# Mutating a minibinder against the phosphatase KdsC

The target was 3-deoxy-D-manno-octulosonate 8-phosphate phosphatase KdsC from Alphaproteobacteria: MIRLFALDVDGVLTDGTLHYGADGEVLKAFNAKDGLGLSLLMKAGVHVAVISGRSSPALLRRLDDLGIRHHRLGTTAKNAALEDVCACLDLGFEDCAFMGDDLVDLDVMRAVAYAMAPSDAVSDVKAMADFVTDLPGGRGAVREAAEHIAARNGLTLADFASDARRVSQ

The starting design was a 69-residue minibinder: MRELLKLPVDEKAKYIKRNLPPEERRRFFRGVRQVSKEPPEEQERLFILLLDFFIERNVIRLEREAERQ

Predicted starting complex, target first:
Amino acid sequence: MIRLFALDVDGVLTDGTLHYGADGEVLKAFNAKDGLGLSLLMKAGVHVAVISGRSSPALLRRLDDLGIRHHRLGTTAKNAALEDVCACLDLGFEDCAFMGDDLVDLDVMRAVAYAMAPSDAVSDVKAMADFVTDLPGGRGAVREAAEHIAARNGLTLADFASDARRVSQ
Amino acid sequence: MRELLKLPVDEKAKYIKRNLPPEERRRFFRGVRQVSKEPPEEQERLFILLLDFFIERNVIRLEREAERQ
Repeated sequence: MIRLFALDVDGVLTDGTLHYGADGEVLKAFNAKDGLGLSLLMKAGVHVAVISGRSSPALLRRLDDLGIRHHRLGTTAKNAALEDVCACLDLGFEDCAFMGDDLVDLDVMRAVAYAMAPSDAVSDVKAMADFVTDLPGGRGAVREAAEHIAARNGLTLADFASDARRVSQ
Repeated sequence: MRELLKLPVDEKAKYIKRNLPPEERRRFFRGVRQVSKEPPEEQERLFILLLDFFIERNVIRLEREAERQ
């Protein structure tokens, strides 16, 4: 049973495009279907964590809007970051899925029970993954992964969408 | 055993996830947690050692089971 879904941001929640201005990254483009997928997955009892080498005001606002309380941003030490989240949740790497798209994700993907990648991930990353989505990063891959995790846990995400307690996209 | 120890890291990781019995799988992931706490420059080396350790234990276990049959 997967109890924690941890994921990268750039190339996973986004299409990998970095929107730079003179003062650094100015915005990120997120997919609404991915957001609802994560919100429903959390309502279904699966924890969600975001682990990224980058941080930005846009990312922090998006995570807050989705109610994603567990994140480790601005770090390339992704195995240590995941361990920190697991410690907070009293979980282990055997409880984790990790979705990554590039070579910096390989070490943590090797270490988790279930490794996932979007369709447009780097070829070495797709080869390591236990599951590769049909949809690309930033364009529904995370929604597809969330549905897949729910199915592996014997759940259907749509069952959590039907009442007034609907969560953010 | 020697064939498995020559596998690339990715294939060793997949072997471990697919072939360890539940108690050994728990011990492996406990080891993974300890490796993740080590200095970053040591983590790759220690993870490979961990993979090889559990692969060897599993092969020895299977050989002993086969001899008893």

The site on KdsC combined a nonpolar patch (Phe93, Ala111, Val112, Ala113), charged side chains (Glu83, Arg110, Asp130) and exposed backbone around Met109 and Ala127. The binder faced it mainly with helices 2 and 3, joined by Phe47 from helix 4. All structures and binding outcomes here were predictions, with no experimental measurements behind them. Each step mutated the baseline, meaning the best design up to that point.

## Step 1: V9I

Binder Val9, in helix 2, rested against target Arg110 and was lengthened to isoleucine. The modelled interface improved, and V9I entered the baseline. Ile9 touched the same arginine, so the contacts gave no clear explanation, although the extra carbon may have covered its nonpolar stem better.

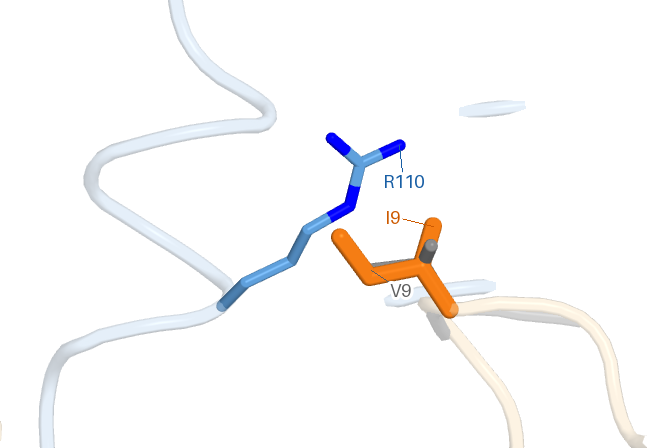
V9I beside target Arg110, with the old side chain in gray, the new one in orange and the target in blue. Dashes in these pictures mark polar contacts in a single prediction; the text counts only contacts that most of the models share.

## Step 2: K14R

Arginine replaced binder Lys14, a helix 2 residue that hydrogen-bonded to the backbone of target Ala127 and lay against Met128. Predicted affinity fell, so lysine stayed. Arg14 bonded to the backbone of both residues but gave up the packing against Met128, while target Asp130 switched its salt bridge from binder Lys17 to Arg18. The added hydrogen bond perhaps failed to repay the lost packing.

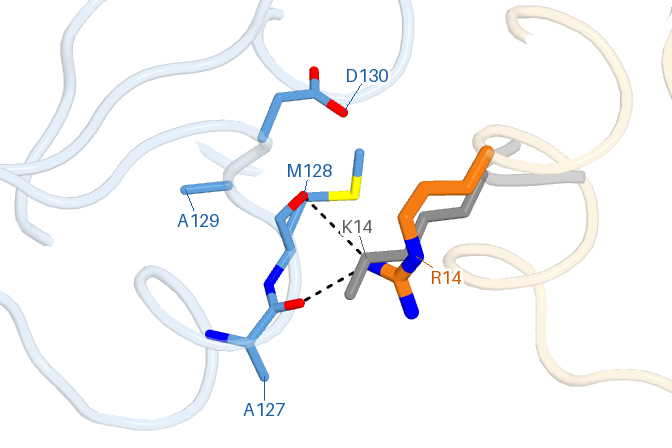
K14R with target Ala127, Met128, Ala129 and Asp130.

## Step 3: G31P

Binder Gly31, in helix 3, had no lasting contact with the target and was changed to proline. The variant came out far behind in the prediction and was discarded. It could not be placed reliably on KdsC. Proline lacks the backbone amide hydrogen that a helix needs, so it probably distorted the segment carrying binder Phe29 and Val32.

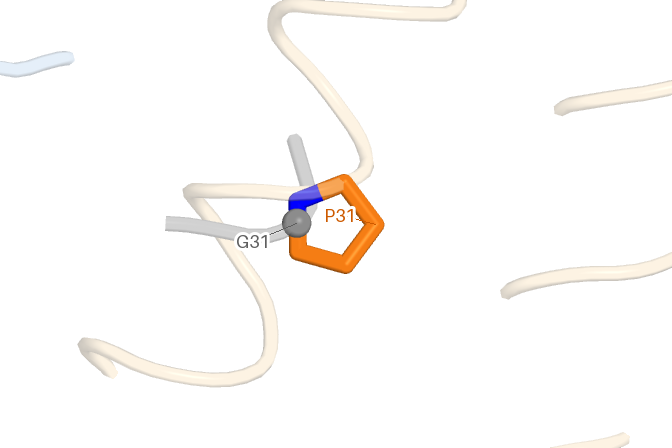
G31P, with no target residue near enough to be drawn.

## Step 4: R33Y

In helix 3, binder Arg33 lay against target Glu83 and formed a salt bridge with it. Mutation to tyrosine was predicted to impair binding severely and was not kept. No dependable binding arrangement emerged. A neutral, rigid ring was presumably a poor substitute for a flexible cation beside this acidic residue.

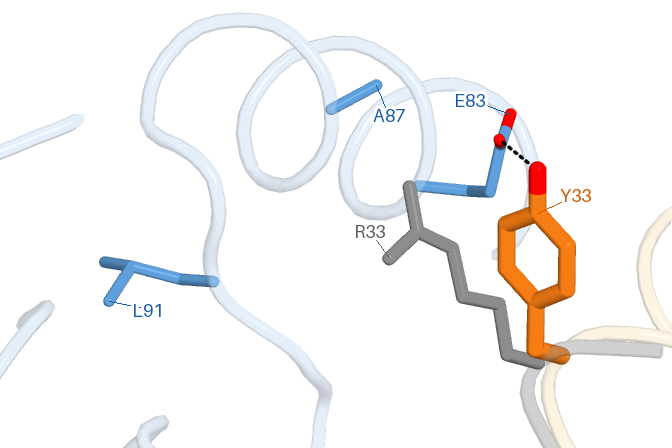
R33Y near target Glu83, Ala87 and Leu91.

## Step 5: V32M

Methionine was substituted for binder Val32, which met target Phe93 and Ala111 from helix 3. The modelled interface deteriorated sharply, leaving the baseline unchanged. The binder's position became uncertain. Although methionine is also nonpolar, its longer chain may not have fitted the space that valine occupied.

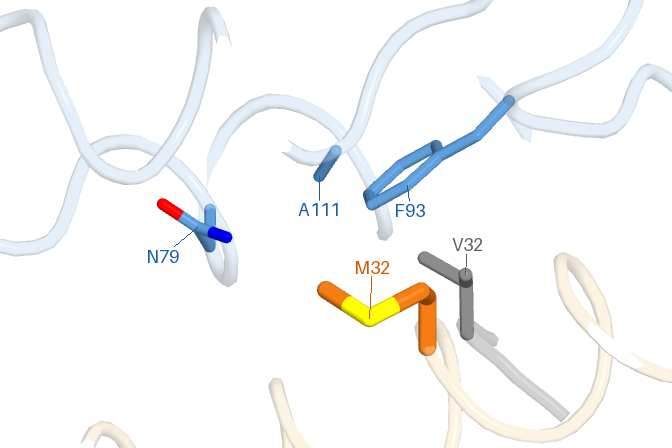
V32M among target Asn79, Phe93 and Ala111.

## Step 6: S36R

Binder Ser36, further along helix 3, touched target Glu83 in the baseline. With arginine there, the design was expected to be a much weaker binder and was set aside. The prediction settled on no clear complex. Opposite charges might have attracted, but the long side chain was possibly hard to accommodate so close to the target helix.

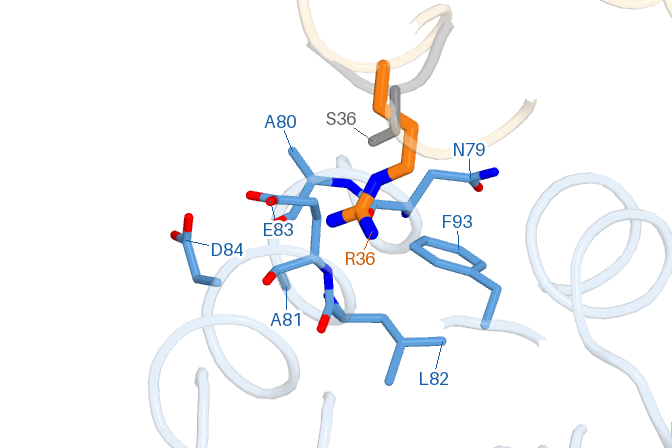
S36R laid onto the earlier design's pose, near target Asn79, Glu83, Asp84 and Phe93.

## Step 7: K14E

This mutation reversed the charge of binder Lys14, the partner of target Ala127 and Met128. Predicted affinity fell steeply, and the mutation was dropped. No trustworthy placement was found. Glutamate cannot donate a hydrogen bond to a backbone carbonyl, and nearby target Asp130 may also have repelled it.

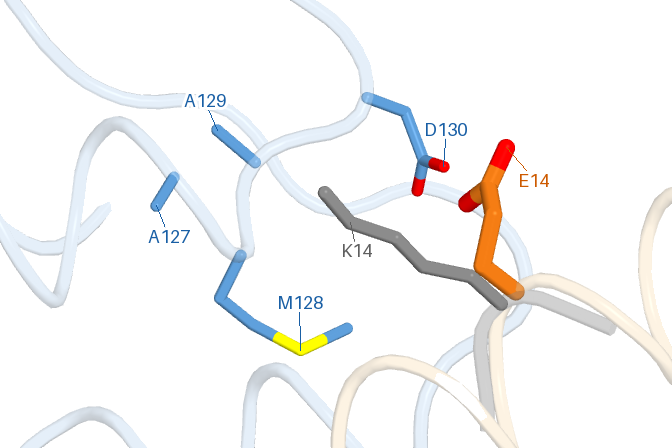
K14E superimposed on the earlier design's pose, with target Ala127, Met128, Ala129 and Asp130.

## Step 8: V32I

Binder Val32, seated against target Phe93 and Ala111, was next changed to isoleucine. The variant came out behind in the prediction, and valine remained. Ile32 kept both contacts, but binder Phe47 lost touch with target Ala111, and the salt bridge to target Asp130 passed from binder Lys17 to Arg18. Together with V32M, this suggested little room for anything larger than valine.

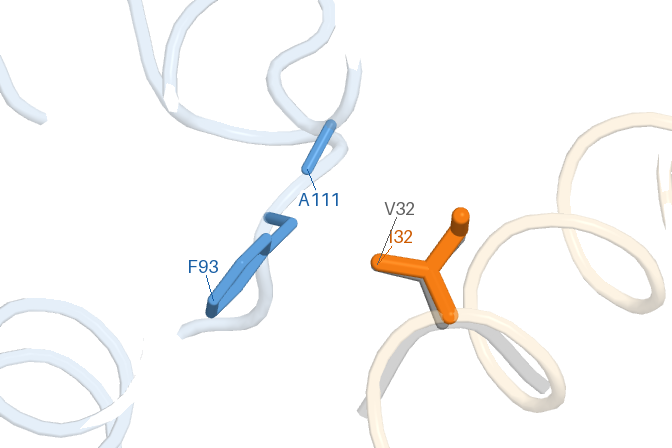
V32I with target Phe93 and Ala111.

## Step 9: I16V

Binder Ile16, in helix 2, made no persistent target contact and was shortened to valine. Predicted affinity rose, and I16V joined V9I in the baseline. Val16 likewise stayed off the target, while binder Arg18 replaced Lys17 in the salt bridge to target Asp130. That exchange had also accompanied the losses in steps 2 and 8, so it could not by itself explain the gain. A subtle change in the binder's internal packing was one possibility.

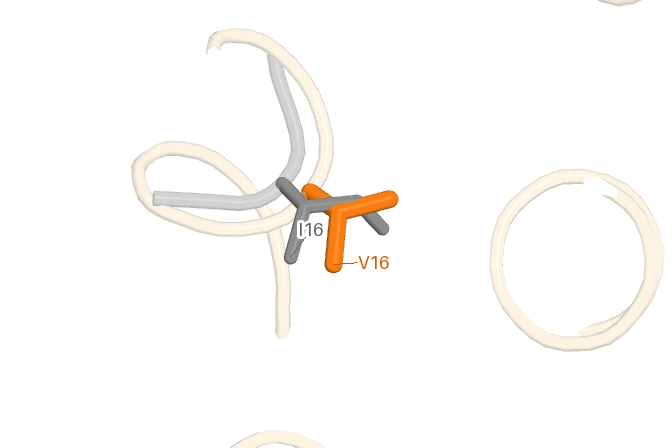
I16V, with no target residue within drawing distance.

## Step 10: K14V

Valine took the place of binder Lys14, which reached target Met128 and the backbone of Ala127. The change was predicted to impair binding greatly and was rejected. The complex was left poorly defined. Valine is short and has no side-chain donor, so it probably could preserve neither the reach nor the hydrogen bond.

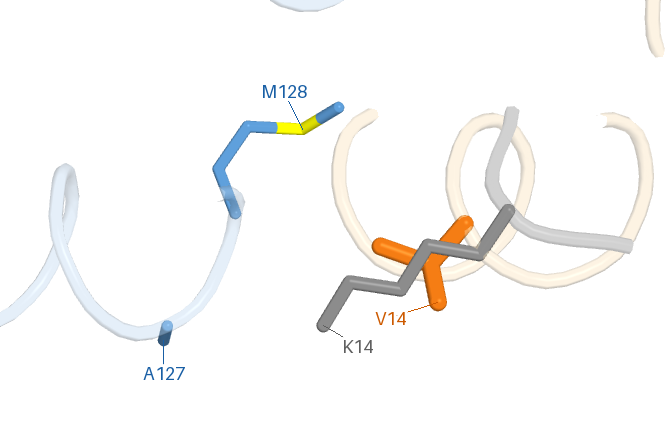
K14V beside target Ala127 and Met128.

## Step 11: S36H

Binder Ser36, which in this baseline touched target Asn79, became histidine. The design came out ahead in the prediction, and S36H was carried forward. His36 hydrogen-bonded to target Asn79 and Glu83 and nestled against both, as well as Phe93. Elsewhere, binder Ala13 gained contact with target Arg110, binder Val32 lost target Ala111, and binder Arg33 lost its packing and salt bridge with target Glu83. The compact ring, offering polar edges and a flat face, apparently more than repaid those losses.

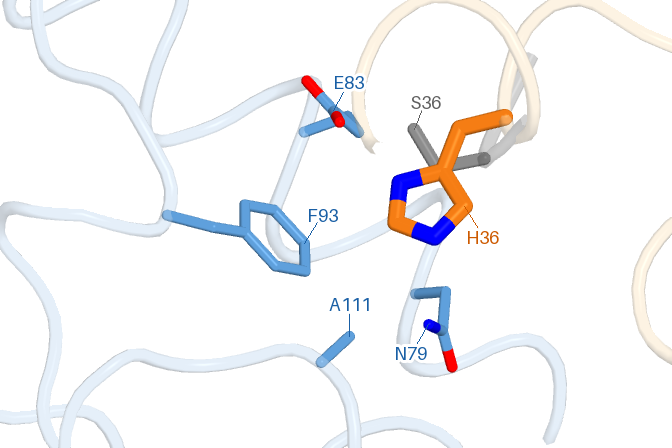
S36H among target Asn79, Glu83, Phe93 and Ala111.

## Step 12: L51A

Binder Leu51, a helix 4 residue without a stable target contact, was trimmed to alanine. The modelled interface deteriorated markedly, so leucine was retained. The variant had no well-defined position on KdsC. Leu51 may have supported the binder's core, which holds the contact helices in register.

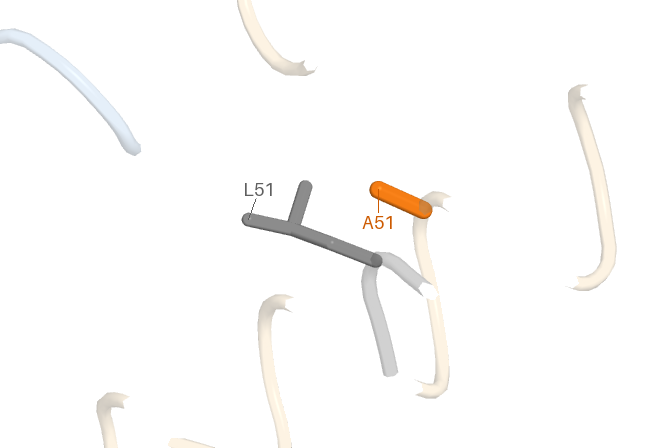
L51A, with no target residue close enough to appear.

## Step 13: K14E

Glutamate was introduced at binder position 14 again, now alongside I16V and S36H, where lysine still engaged target Ala127 and Met128. This variant was expected to be a far weaker binder and was not adopted. It sat differently on the target, and Glu14 made no lasting contact. As in step 7, loss of the positively charged donor was the likely cause.

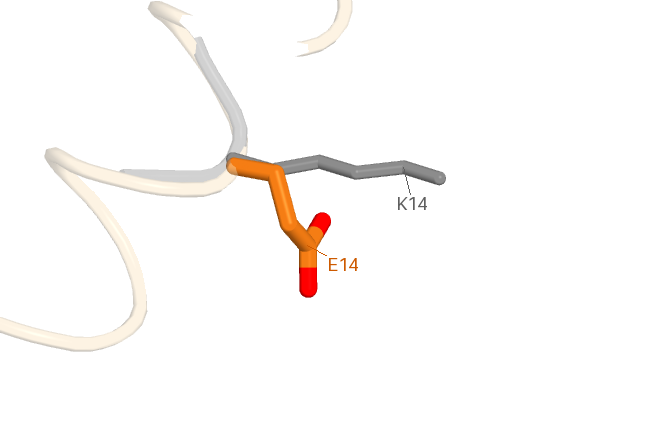
K14E with the old binder laid onto the new pose and no target residue near enough to be drawn.

## Step 14: K17V

From helix 2, binder Lys17 hydrogen-bonded to the backbone of target Met109, Arg110 and Val112. When it was changed to valine, predicted affinity fell a long way, and the baseline stood. No reliable bound structure resulted. A lysine amino group can serve a cluster of backbone carbonyls, an anchor that valine presumably removed.

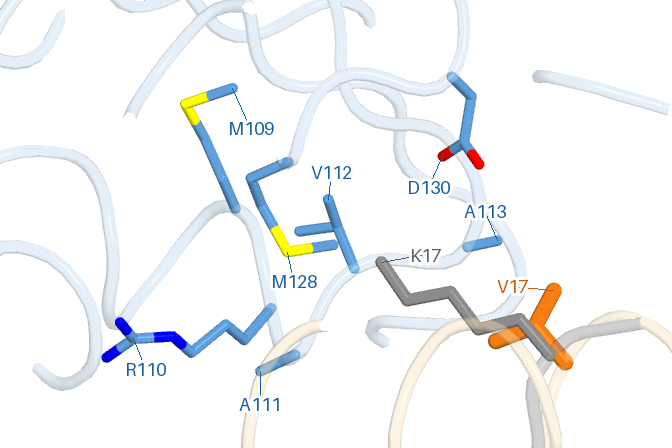
K17V overlaid on the earlier design's pose, with target residues including Met109, Arg110, Val112 and Asp130.

## Step 15: R18N

Asparagine replaced binder Arg18, the helix 2 residue now paired with target Asp130. The variant finished far behind in the prediction and was abandoned. Its placement was uncertain. Shorter and uncharged, asparagine could not form the salt bridge, and its low helix propensity may have added to the cost.

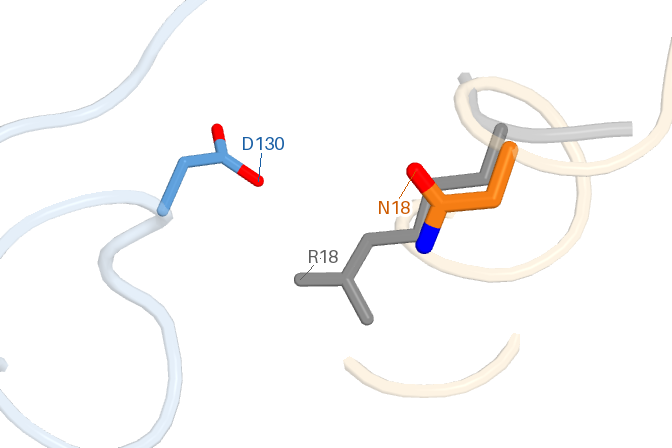
R18N laid onto the earlier design's pose, beside target Asp130.

## Step 16: H36R

Binder His36, which hydrogen-bonded to target Asn79 and Glu83 and also touched Phe93, was mutated to arginine. The modelled interface deteriorated greatly, and histidine stayed. Arg36 still lay against Asn79 and Glu83, but the hydrogen bonds and the Phe93 contact were gone. Read with S36R, this implied that histidine's shape and bonding geometry mattered more than bulk or positive charge.

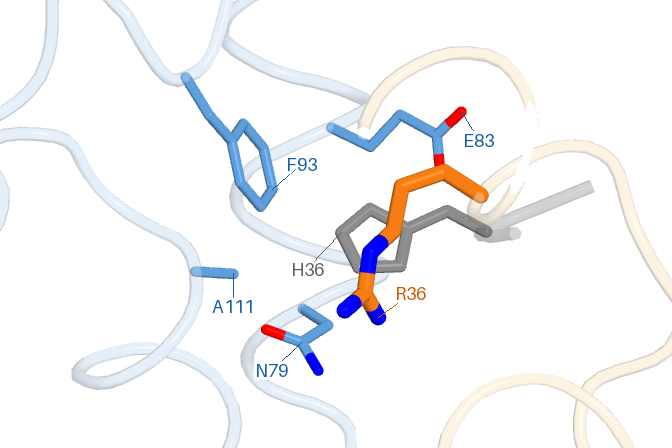
H36R with target Asn79, Glu83, Phe93 and Ala111.

## Step 17: K14W

Tryptophan was substituted for binder Lys14, at its contact with target Met128 and the Ala127 backbone. The mutation was predicted to impair binding heavily and was discarded. No convincing docking arrangement remained. The bulky ring probably could not both pack and hydrogen-bond as slender lysine did, a combination seen in none of the replacements.

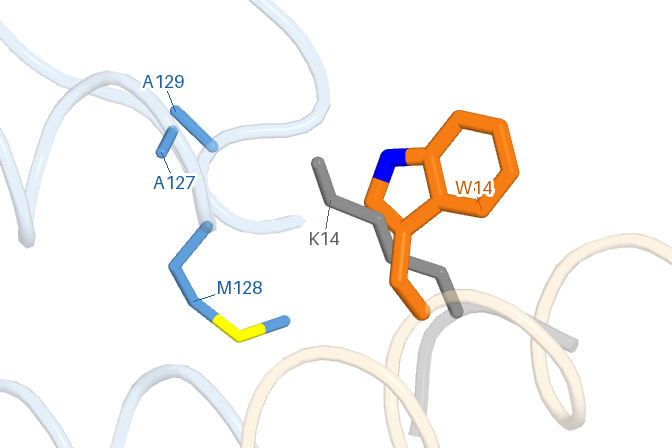
K14W near target Ala127, Met128 and Ala129.

## Step 18: F29M

Binder Phe29, in helix 3, lay across target Phe93, Glu94, Val112 and Ala113. Exchanging it for methionine made predicted affinity fall sharply, so phenylalanine was kept. The variant could not be positioned with any certainty. Nonpolar character alone seemed insufficient where a broad, rigid ring had covered the patch.

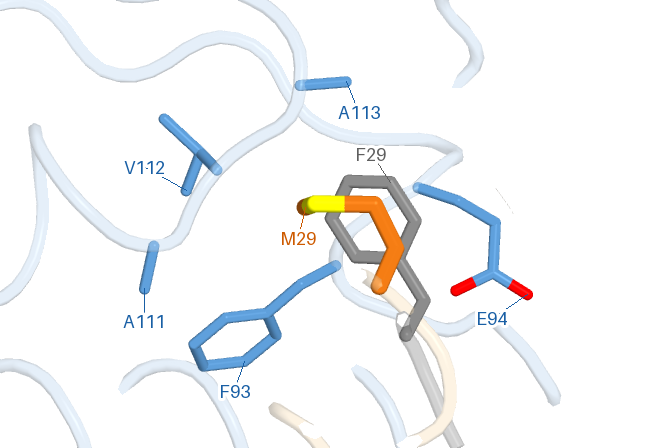
F29M with target Phe93, Glu94, Ala111, Val112 and Ala113.

## Step 19: F29R

Binder Phe29, covering that same patch, was then changed to arginine. The result was expected to be a much weaker binder and was not carried forward. Again the bound arrangement was unresolved. Any attraction to target Glu94 probably could not offset losing the aromatic ring and placing a charge on nonpolar surface.

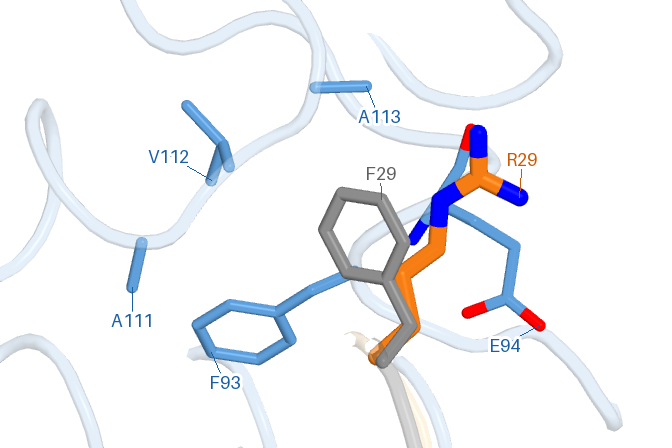
F29R superimposed on the earlier design's pose, with target Phe93, Glu94, Ala111, Val112 and Ala113.

## The final design and what the target favored

The best design overall carried V9I, I16V and S36H: MRELLKLPIDEKAKYVKRNLPPEERRRFFRGVRQVHKEPPEEQERLFILLLDFFIERNVIRLEREAERQ

It came out far ahead of the starting design in the prediction, and its interface was modelled with confidence.

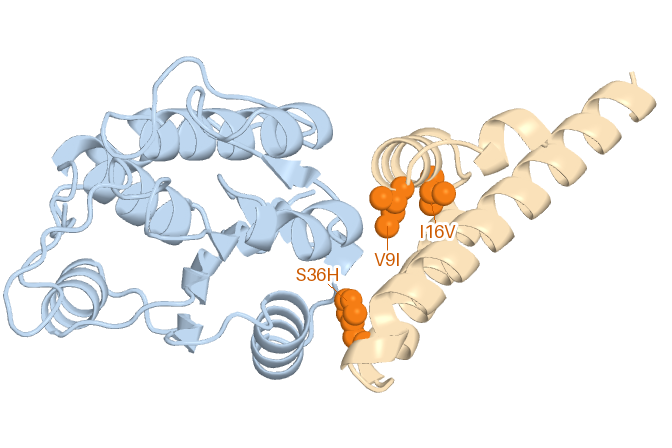
The whole final complex, with the target in pale blue, the binder in pale orange and the side chains that differ from the start as orange spheres.

On binder helix 2, the predictions favored lysines at 14 and 17 to bond with exposed target backbone, and arginine at 18 to pair with target Asp130. Isoleucine was preferred to valine at 9, beside target Arg110. That arginine also met binder Asp10 through a salt bridge and Ala13 and Phe47 through packing, although these positions were never varied.

On binder helix 3, the predictions favored an aromatic ring at 29 and a small nonpolar side chain at 32, both against the patch around target Phe93, with histidine at 36 to engage target Asn79 and Glu83. Away from the interface, they preferred valine at 16 and leucine at 51.

The changes to avoid, according to these predictions, were replacing the binder's backbone-binding lysines (even with arginine at 14), removing the charge at 18 or the ring at 29, enlarging 32, and placing tyrosine at 33 or arginine at 36. They also disfavored changes likely to disturb the supporting fold, such as proline within helix 3 or alanine at 51.